# A nanobody at the surface of a YHS domain

The surface this nanobody covers is a patch of short helical stretches and neighbouring loops, mixing hydrophobic and polar side chains. It belongs to a YHS domain-containing protein from Alphaproteobacteria.

Target sequence: MKRFAFAALAAISFGLPAFAGPQFVDQTGYAVSGYDVVAYRSLDQVAVGQPQAAAVPGRTDITAEYNGAKFAFFSEENRAKFLENPAYFVPQYDGHCAYGVSKGGKVPGNPNLWRIVDDRLYLNITKNVVSFWEEDIPGNINLAEGNWPGIEPKDASGNPIPNFTSSAPNN

Starting nanobody: QVQLVESGGGLVQAGGSLRLSCAASGSSIEYLDMGWYRQAPGKQRELVAAIFDEVMIGYADSVKGRFTLSRDNAKNTVYLQMNSLKPEDTAVYYCNVENDGEYWGQGTQVTVSS

Structure prediction before any mutation:
């Protein structure tokens, strides 16, 4: 008896960019270096030009997946809020530096260099970059929004966050 | 540990040019945030220009179009080309880097006479 072998036809996808680029994930293996993206909304935001409060570490046992990346949360309540509306809580530009996108590039966002503008979370990579971004936040966001459709399909940054050691997620 | 040494300061007439150098040792400056700050007497230190990986370069509005920041990784050095200098540019200029901490040079004096 001869066996009929069916060759499986591998579908090759060409030319369709992902609508969302890969989420930036650093050496922690977590989006936003394992810090709780929901918790930013509970922090008091200071005036432009002043340092923000530090980001809140998530826990290794309280996580969810979104956009191909793992997020950690400080509490079950925060994870539940996230799961109801993930797009609301995630940082803009897949966790990349907002000023970097305004300049046409993808570089990491630092979880501690954050700001909420018009109900959107933004990260920047260094204190110098925060200073330049804050000189014209509306103008820089406008430039970044214009650049992002062309940048989004590119790979997430592989670069480390300078002057930063994650203390998240926690056990 | 990173050590930074600024040079190239001096006295120059208004409209003139100077090139500041910041030589780093102890670590490569490639993919690090390198910045130039300045401080005039009685004023707060202000950011002038900064460069980090991906050749992202920012300038304070007061120096845009007149100052150019560049990096030479082979020499582990950052340069600030200052053109069309004004008396208001008179200050001590400091180089800084963020790595495993913040590091600063000793400063170099720039004096622009009218």
């Amino acid at each position: 008896m001869k066996r009929f072998a069916f060759a499986a036809l591998a579908a090759i996808s060409f030319g369709l960019p992902a609508f969302a680029g890969p989420q930036f994930v650093d050496q922690t293996g977590y989006a936003v270096s394992g810090y709780d993206v929901v918790a930013y909304r509970s922090l008091d935001q200071v005036a432009v030009g002043q340092p923000q409060a530090a980001a809140v570490p998530g826990r290794t046992d309280i996580t969810a997946e979104y956009n191909g990346a793992k997020f950690a949360f400080f509490s079950e309540e925060n994870r539940a809020k996230f799961l109801e509306n993930p797009a609301y809580f995630v940082p803009q530009y897949d966790g990349h530096c907002a000023y970097g996108v305004s300049k046409g590039g993808k570089v990491p966002g630092n979880p501690n260099l954050w700001r909420i503008v018009d109900d959107r979370l933004y990260l920047n990579i260094t204190k110098n970059v925060v200073s330049f971004w804050e000189e014209d936040i509306p103008g820089n966001i406008n430039l970044a929004e214009g650049n992002w459709p062309g940048i989004e399909p590119k790979d997430a940054s592989g670069n480390p966050i300078p002057n930063f050691t994650s203390s998240a997620p926690n056990n | 540990q990173v050590q930074l040494v600024e040079s190239g300061g001096g006295l120059v007439q208004a409209g003139g040019s100077l090139r500041l150098s910041c030589a780093a040792s102890g670590s490569s400056i490639e993919y690090l945030d390198m910045g130039w700050y300045r401080q005039a007497p009685g004023k707060q230190r202000e950011l002038v220009a900064a460069i980090f990986d991906e050749v992202m370069i920012g300038y304070a509005d007061s120096v845009k179009g007149r100052f150019t920041l560049s990096r030479d990784n082979a020499k582990n050095t950052v340069y600030l080309q200052m053109n069309s200098l004004k008396p208001e540019d008179t200050a001590v200029y400091y180089c800084n880097v963020e790595n495993d901490g913040e590091y600063w040079g000793q400063g170099t004096q720039v004096t622009v006479s009218s």

Every structure and outcome here is a computed prediction, and none comes from a laboratory measurement. Residues are numbered sequentially along each chain, without an antibody numbering scheme. Each step mutates the running best and is compared with it.

At the start, the binder's Phe52 and Met56 lie against the target's Val107, while its Leu47 and Ala50 cover the target's Asn128 and Phe132. The binder's Asp33 hydrogen-bonds to target Thr126 and Asn128, and its Glu98 forms a salt bridge with target Lys127.

## The polar stretch from target Thr126 to Asn128

What happens to binding with Asp33→Arg, Asn96→Lys and Glu102→Asp? It is predicted to fall sharply. The variant has no reliable pose, so its contacts cannot be read. Long cations at binder positions 33 and 96 may sit badly near target Lys127, although no mutation is tested alone.

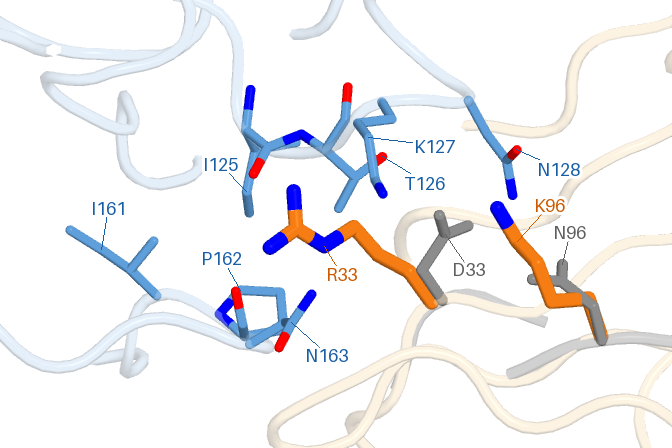
Asp33→Arg and Asn96→Lys, overlaid on the earlier pose near target Thr126, Lys127 and Asn128, with old side chains gray, new ones orange and target residues blue. Dashes in these pictures mark polar contacts in a single prediction; the text counts only contacts that most of the models share.

How do Asp33→Ser, Asn99→Tyr and Asp100→Arg affect binding? Very unfavourably, in the prediction. The binder's Ser33 keeps the bond to target Thr126 but lets go of Asn128, and its Glu98 loses the salt bridge. The new Tyr99 and Arg100 only graze target Asn163, like their predecessors. These changes do not identify a cause.

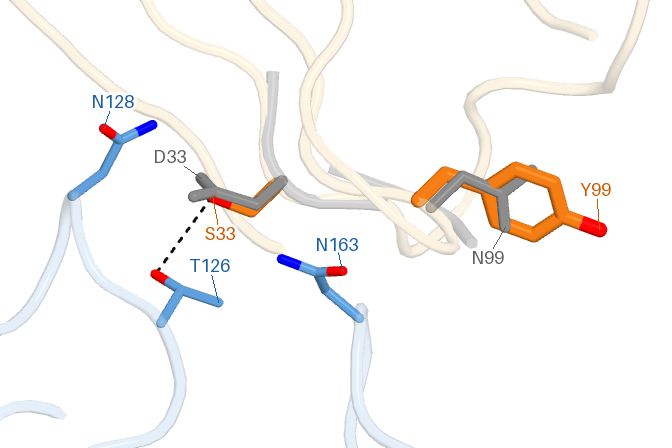
Asp33→Ser and Asn99→Tyr beside target Thr126, Asn128 and Asn163.

## CDR2 and the neighbouring loops

Does the Met56→Ile variant hold the target more tightly? Seemingly yes: predicted binding improves, and it becomes the running best. This CDR2 residue keeps methionine's contacts with target Gly100 and Val107 and adds Tyr99. A branched, less flexible side chain probably fits this hydrophobic patch better. The gain comes even though the binder's Glu98 loses its salt bridge.

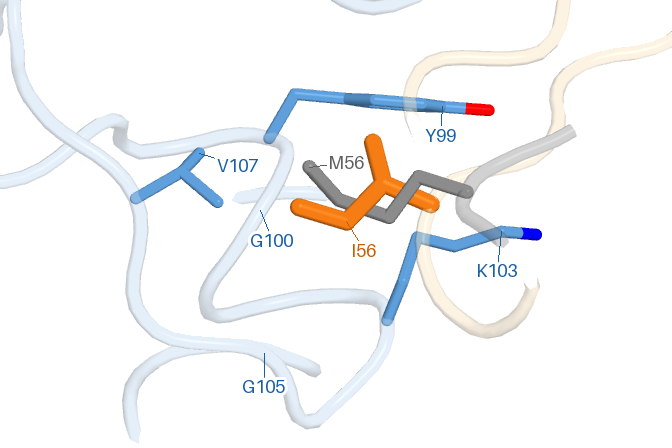
Met56→Ile among target Tyr99, Gly100 and Val107.

What becomes of binding with Asp53→Thr, Asn96→Arg and Asp100→Glu? It is predicted to go down. All three positions remain at the fringe of the interface. Elsewhere, the binder's Ile56 slips off target Tyr99, and its Asn99 loses a backbone hydrogen bond to target Asn163, which suggests that the fit shifts.

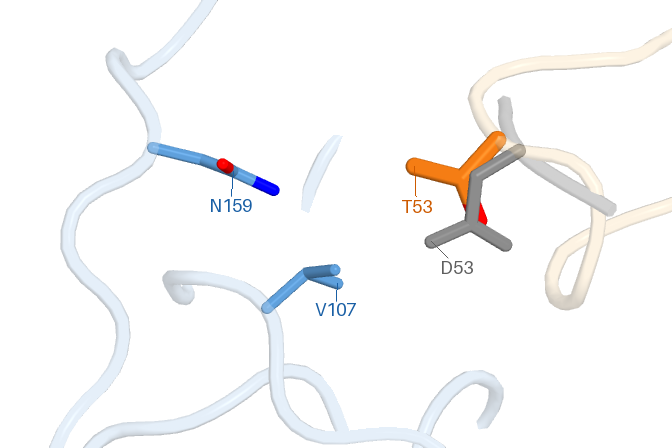
Asp53→Thr near target Val107 and Asn159.

What is the effect of Asp33→Glu, Ala50→Asn and Asn96→Glu? Modelled binding suffers greatly. The binder's Glu33 holds target Thr126 but not Asn128, which bonds to the new Asn50 instead. The binder's Glu96 makes no lasting contact, and the backbone bond to target Asn163 disappears. With other contacts gained in CDR2, the size of the drop is hard to explain.

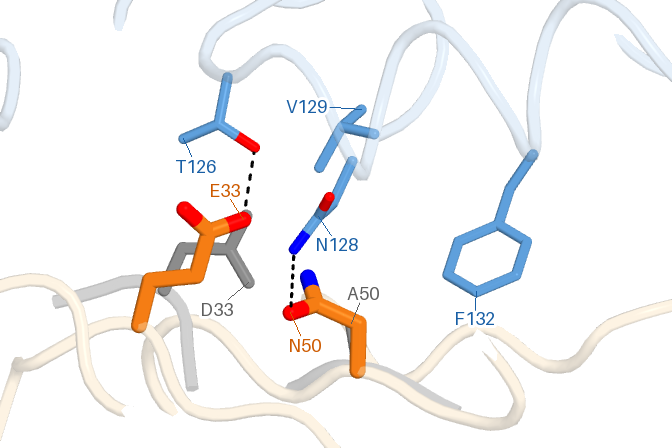
Asp33→Glu and Ala50→Asn facing target Thr126, Asn128 and Phe132.

Do Gly58→Ser, Asn99→Ser and Glu102→Asp tighten the grip? The prediction says yes, and all three are carried forward. Where glycine hardly reached the target, the binder's Ser58 hydrogen-bonds to target Tyr99 and rests against that ring and Phe132. The binder's Asp102 forms a salt bridge with target Lys127, which glutamate did not, and its Ser99 keeps the backbone bond. Nearby, the binder's Asp53 gains a hydrogen bond to target Asn159. Any of these could contribute.

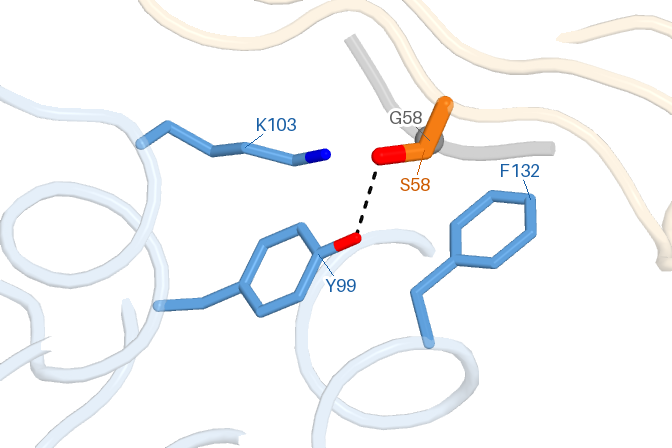
Gly58→Ser next to target Tyr99 and Phe132.

## The target loop from Asn159 to Asn163

Where does binding go with Ser28→Ile, Tyr31→Ala and Asp33→Ala? It is expected to go up, and this variant becomes the running best. Binder positions 28 and 31 now make no steady contact. Ala33 gives up aspartate's hydrogen bonds and lies against target Pro162, while the binder's Phe52 gains target Asn159 and its Glu98 gains target Thr126. Burying a charge is costly, so removing one may outweigh the lost bonds, though the credit belongs to the set.

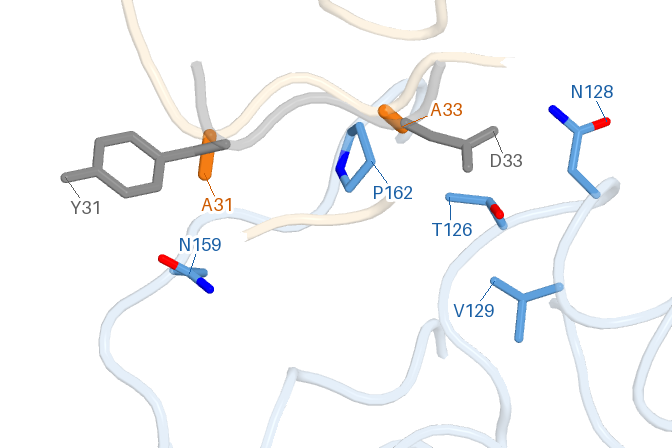
Asp33→Ala and Tyr31→Ala near target Thr126, Asn128, Asn159 and Pro162.

How does binding respond to Asp53→Phe, Ser99→Met and Gly101→Ser? Very poorly, by prediction, with no dependable pose. Phenylalanine cannot make the side-chain hydrogen bond that binder Asp53 offers target Asn159. Every mutation also adds bulk near this target loop, so crowding is possible.

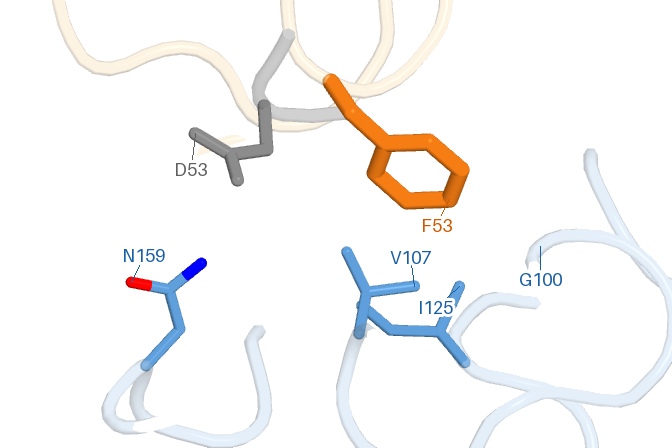
Asp53→Phe near target Val107, Ile125 and Asn159.

Does the variant with Phe52→Tyr, Ile56→Ser and Ile57→Val hold on more firmly? Seemingly not: its predicted grip is far looser and its placement uncertain. The binder's Phe52 had nestled among target Val107, Ile125, Asn159 and Pro162, and its Ile56 against target Tyr99, Gly100 and Val129. Hydroxyls probably suit these largely hydrophobic spots poorly. Binder position 57 had only brushed target Lys103.

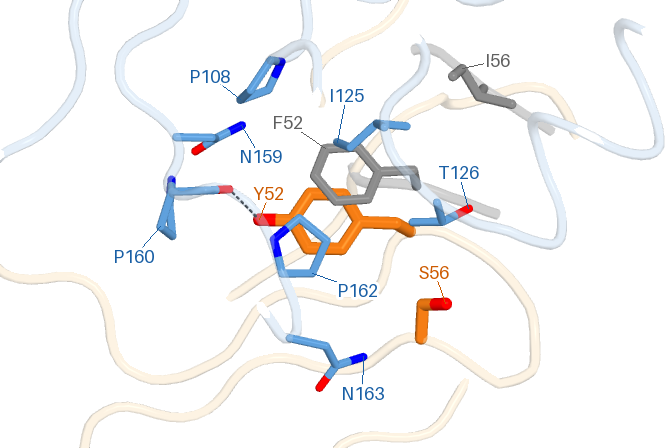
Phe52→Tyr and Ile56→Ser, with target Ile125, Asn159 and Pro162.

## Around target Lys127 and Asn163

What do Asn96→Met, Ser99→Gly and Gly101→Phe do to binding? They are predicted to weaken it. The binder's Asn96 had come to hydrogen-bond with target Lys127 and Asn128, and methionine's side chain cannot replace those bonds. The binder's Glu98 trades its salt bridge and its hold on target Asn163 for other hydrogen bonds. Its Gly99 keeps the backbone bond, and its Phe101 remains peripheral.

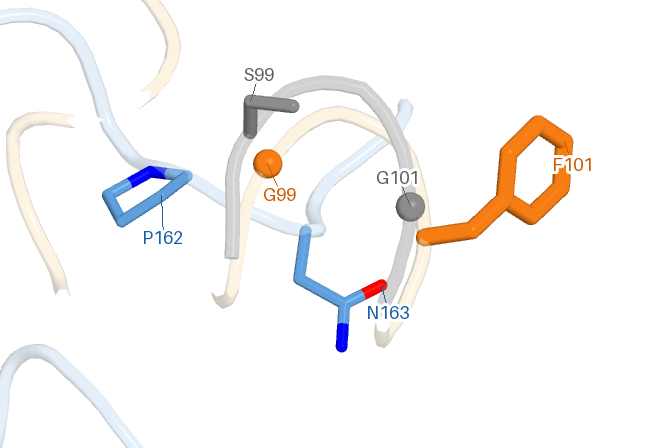
Ser99→Gly and Gly101→Phe beside target Pro162 and Asn163.

What effect do Val55→Leu, Glu98→His and Asp102→Lys have? A strongly unfavourable one is computed, without a trustworthy pose. Both binder acids that paired with target Lys127 are gone, and one becomes a like charge, so repulsion is plausible. Leucine may also be too large where binder Val55 lay against target Gly100, Gly105 and Val107.

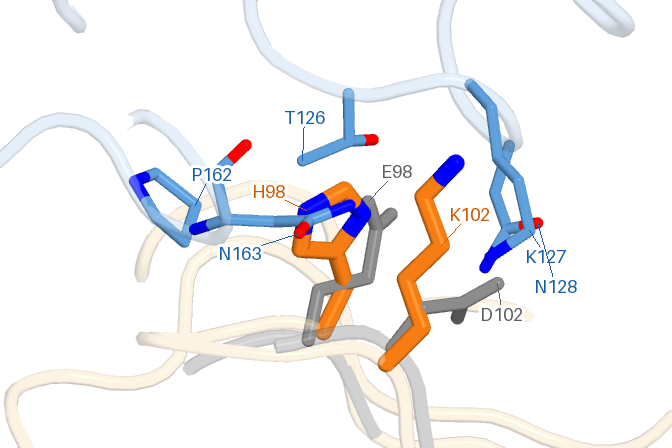
Glu98→His and Asp102→Lys, overlaid on the earlier pose near target Thr126, Lys127 and Asn163.

Is the target held more tightly after Phe52→Leu, Tyr59→Phe and Glu98→Asp? Apparently not: the modelled hold weakens greatly. The binder's Leu52 keeps target Ile125 and finds Val129, but loses Val107, Asn159 and Pro162. Its Asp98 retains target Thr126 but misses Lys127 and Asn163, and position 59 loses a faint touch on target Phe132. Similar chemistry with less reach seems insufficient.

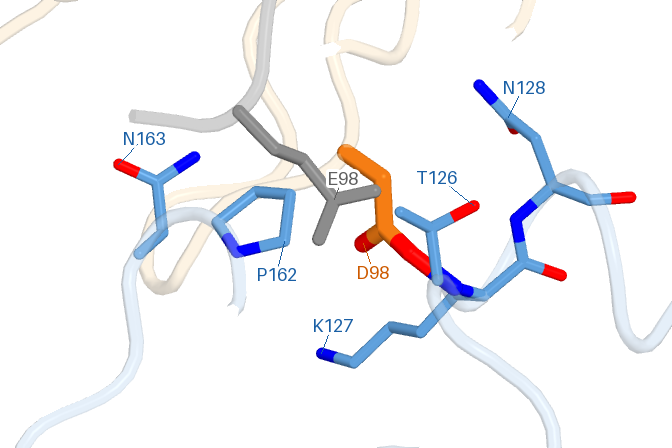
Glu98→Asp near target Thr126, Lys127 and Asn163.

What happens to binding with Val55→Pro, Glu98→Tyr and Gly101→Glu? It is expected to drop steeply, and no convincing pose emerges. Tyrosine removes the charge that binder Glu98 presented to target Lys127, and the acid added at binder position 101 does not rescue the variant. Proline may also distort CDR2.

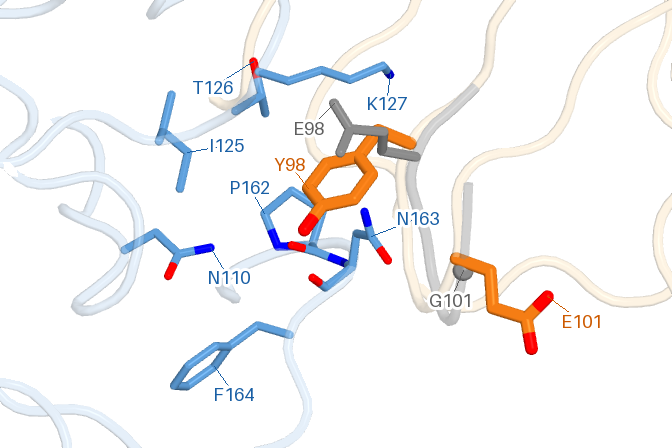
Glu98→Tyr and Gly101→Glu, overlaid on the earlier pose near target Lys127, Pro162 and Asn163.

## The rim and the face around target Phe132

How is binding affected by Asp53→Thr, Tyr59→Leu and Ser99→Ala? It is predicted to be about the same, so the running best stays. The binder's Thr53 drops the hydrogen bond to target Asn159, which therefore looks dispensable. Its Leu59 skims target Phe132 as tyrosine did. Its Ala99 keeps the bond to target Asn163, which needs only backbone atoms.

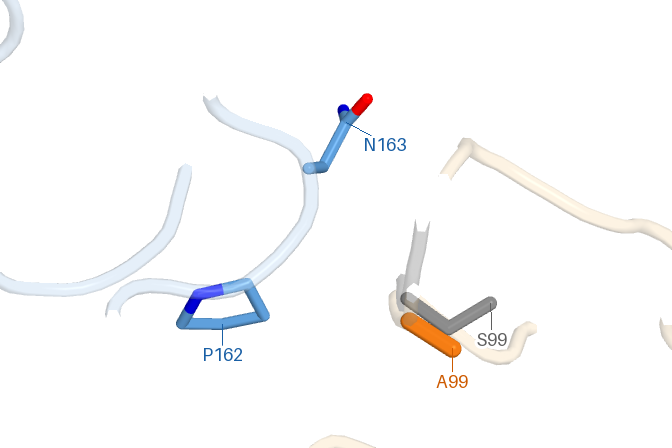
Ser99→Ala beside target Pro162 and Asn163.

Do Ala50→Tyr, Asp53→Tyr and Ser58→Asn give a firmer hold? Seemingly not: the predicted grip loosens. The binder's Tyr50 adds a hydrogen bond to target Thr126 and contact with Asn128 and Val129, while its Tyr53 and Asn58 preserve the earlier bonds. However, binder Ala33, Tyr37 and Phe52 lose packing against target Pro162, Asn128 and Asn159, respectively. The larger side chains may wedge their neighbours away.

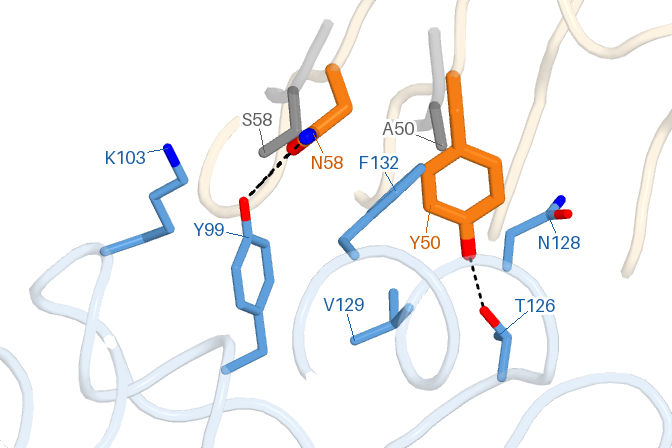
Ser58→Asn and Ala50→Tyr facing target Tyr99, Thr126 and Phe132.

How does binding change with Asp53→Trp, Ser58→Trp and Glu98→Met? It is predicted to fall a long way, leaving the pose unresolved. Tryptophan may not fit where binder Ser58 meets target Tyr99 and Phe132, and methionine has roughly glutamate's length but no charge to offer target Lys127.

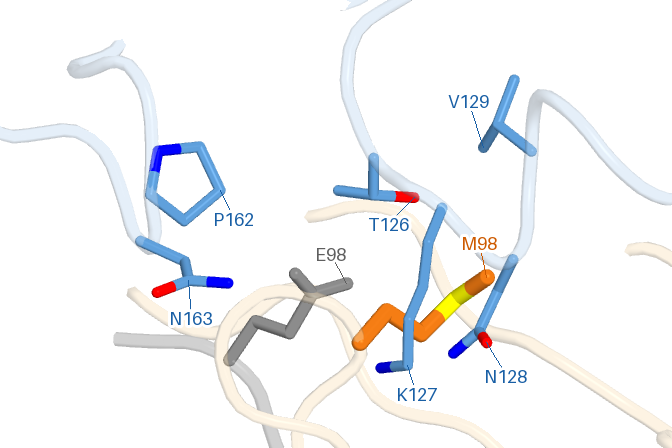
Glu98→Met, overlaid on the earlier pose near target Thr126, Lys127 and Asn163.

## What this target wants

The best design carries Ser28→Ile, Tyr31→Ala, Asp33→Ala, Met56→Ile, Gly58→Ser, Asn99→Ser and Glu102→Asp. Its interface is modelled with confidence, and it is predicted to bind far better than the start.

Final nanobody: QVQLVESGGGLVQAGGSLRLSCAASGSIIEALAMGWYRQAPGKQRELVAAIFDEVIISYADSVKGRFTLSRDNAKNTVYLQMNSLKPEDTAVYYCNVESDGDYWGQGTQVTVSS

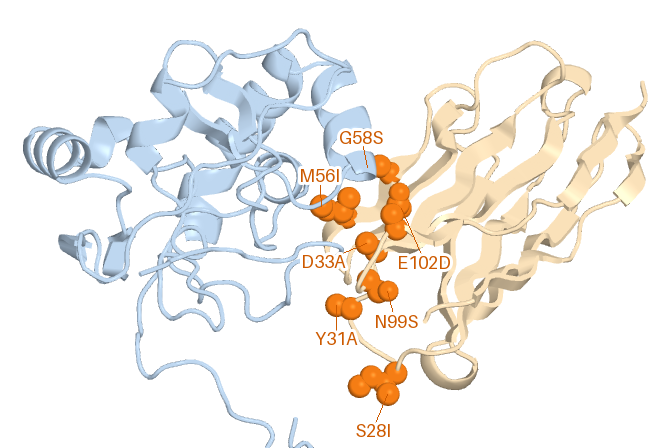
The final complex, with the target pale blue, the binder pale orange and side chains that differ from the start as orange spheres.

The predictions favour a hydrophobic CDR2, with the binder's Phe52, Val55 and Ile56 covering the target surface around Tyr99, Gly100, Val107 and Ile125. They favour small binder residues alongside: Ala33 against target Pro162, Ala50 against Phe132, and Ser58 donating or accepting a hydrogen bond at Tyr99. In the framework, the binder's Tyr37 and Leu47 cover target Asn128.

On the polar side, they favour the binder's Glu98 and Asp102 paired with target Lys127, and its neutral Asn96 bonded to target Lys127 and Asn128. Binder positions 53, 59 and 99 appear to tolerate modest changes.

Most mutations come in groups, so the cautions are inferences. The predictions argue against positive charge near target Lys127, a shorter or uncharged residue at binder position 98, added polarity at 52 and 56, and extra bulk at 33, 50 and 58, even when it brings new contacts.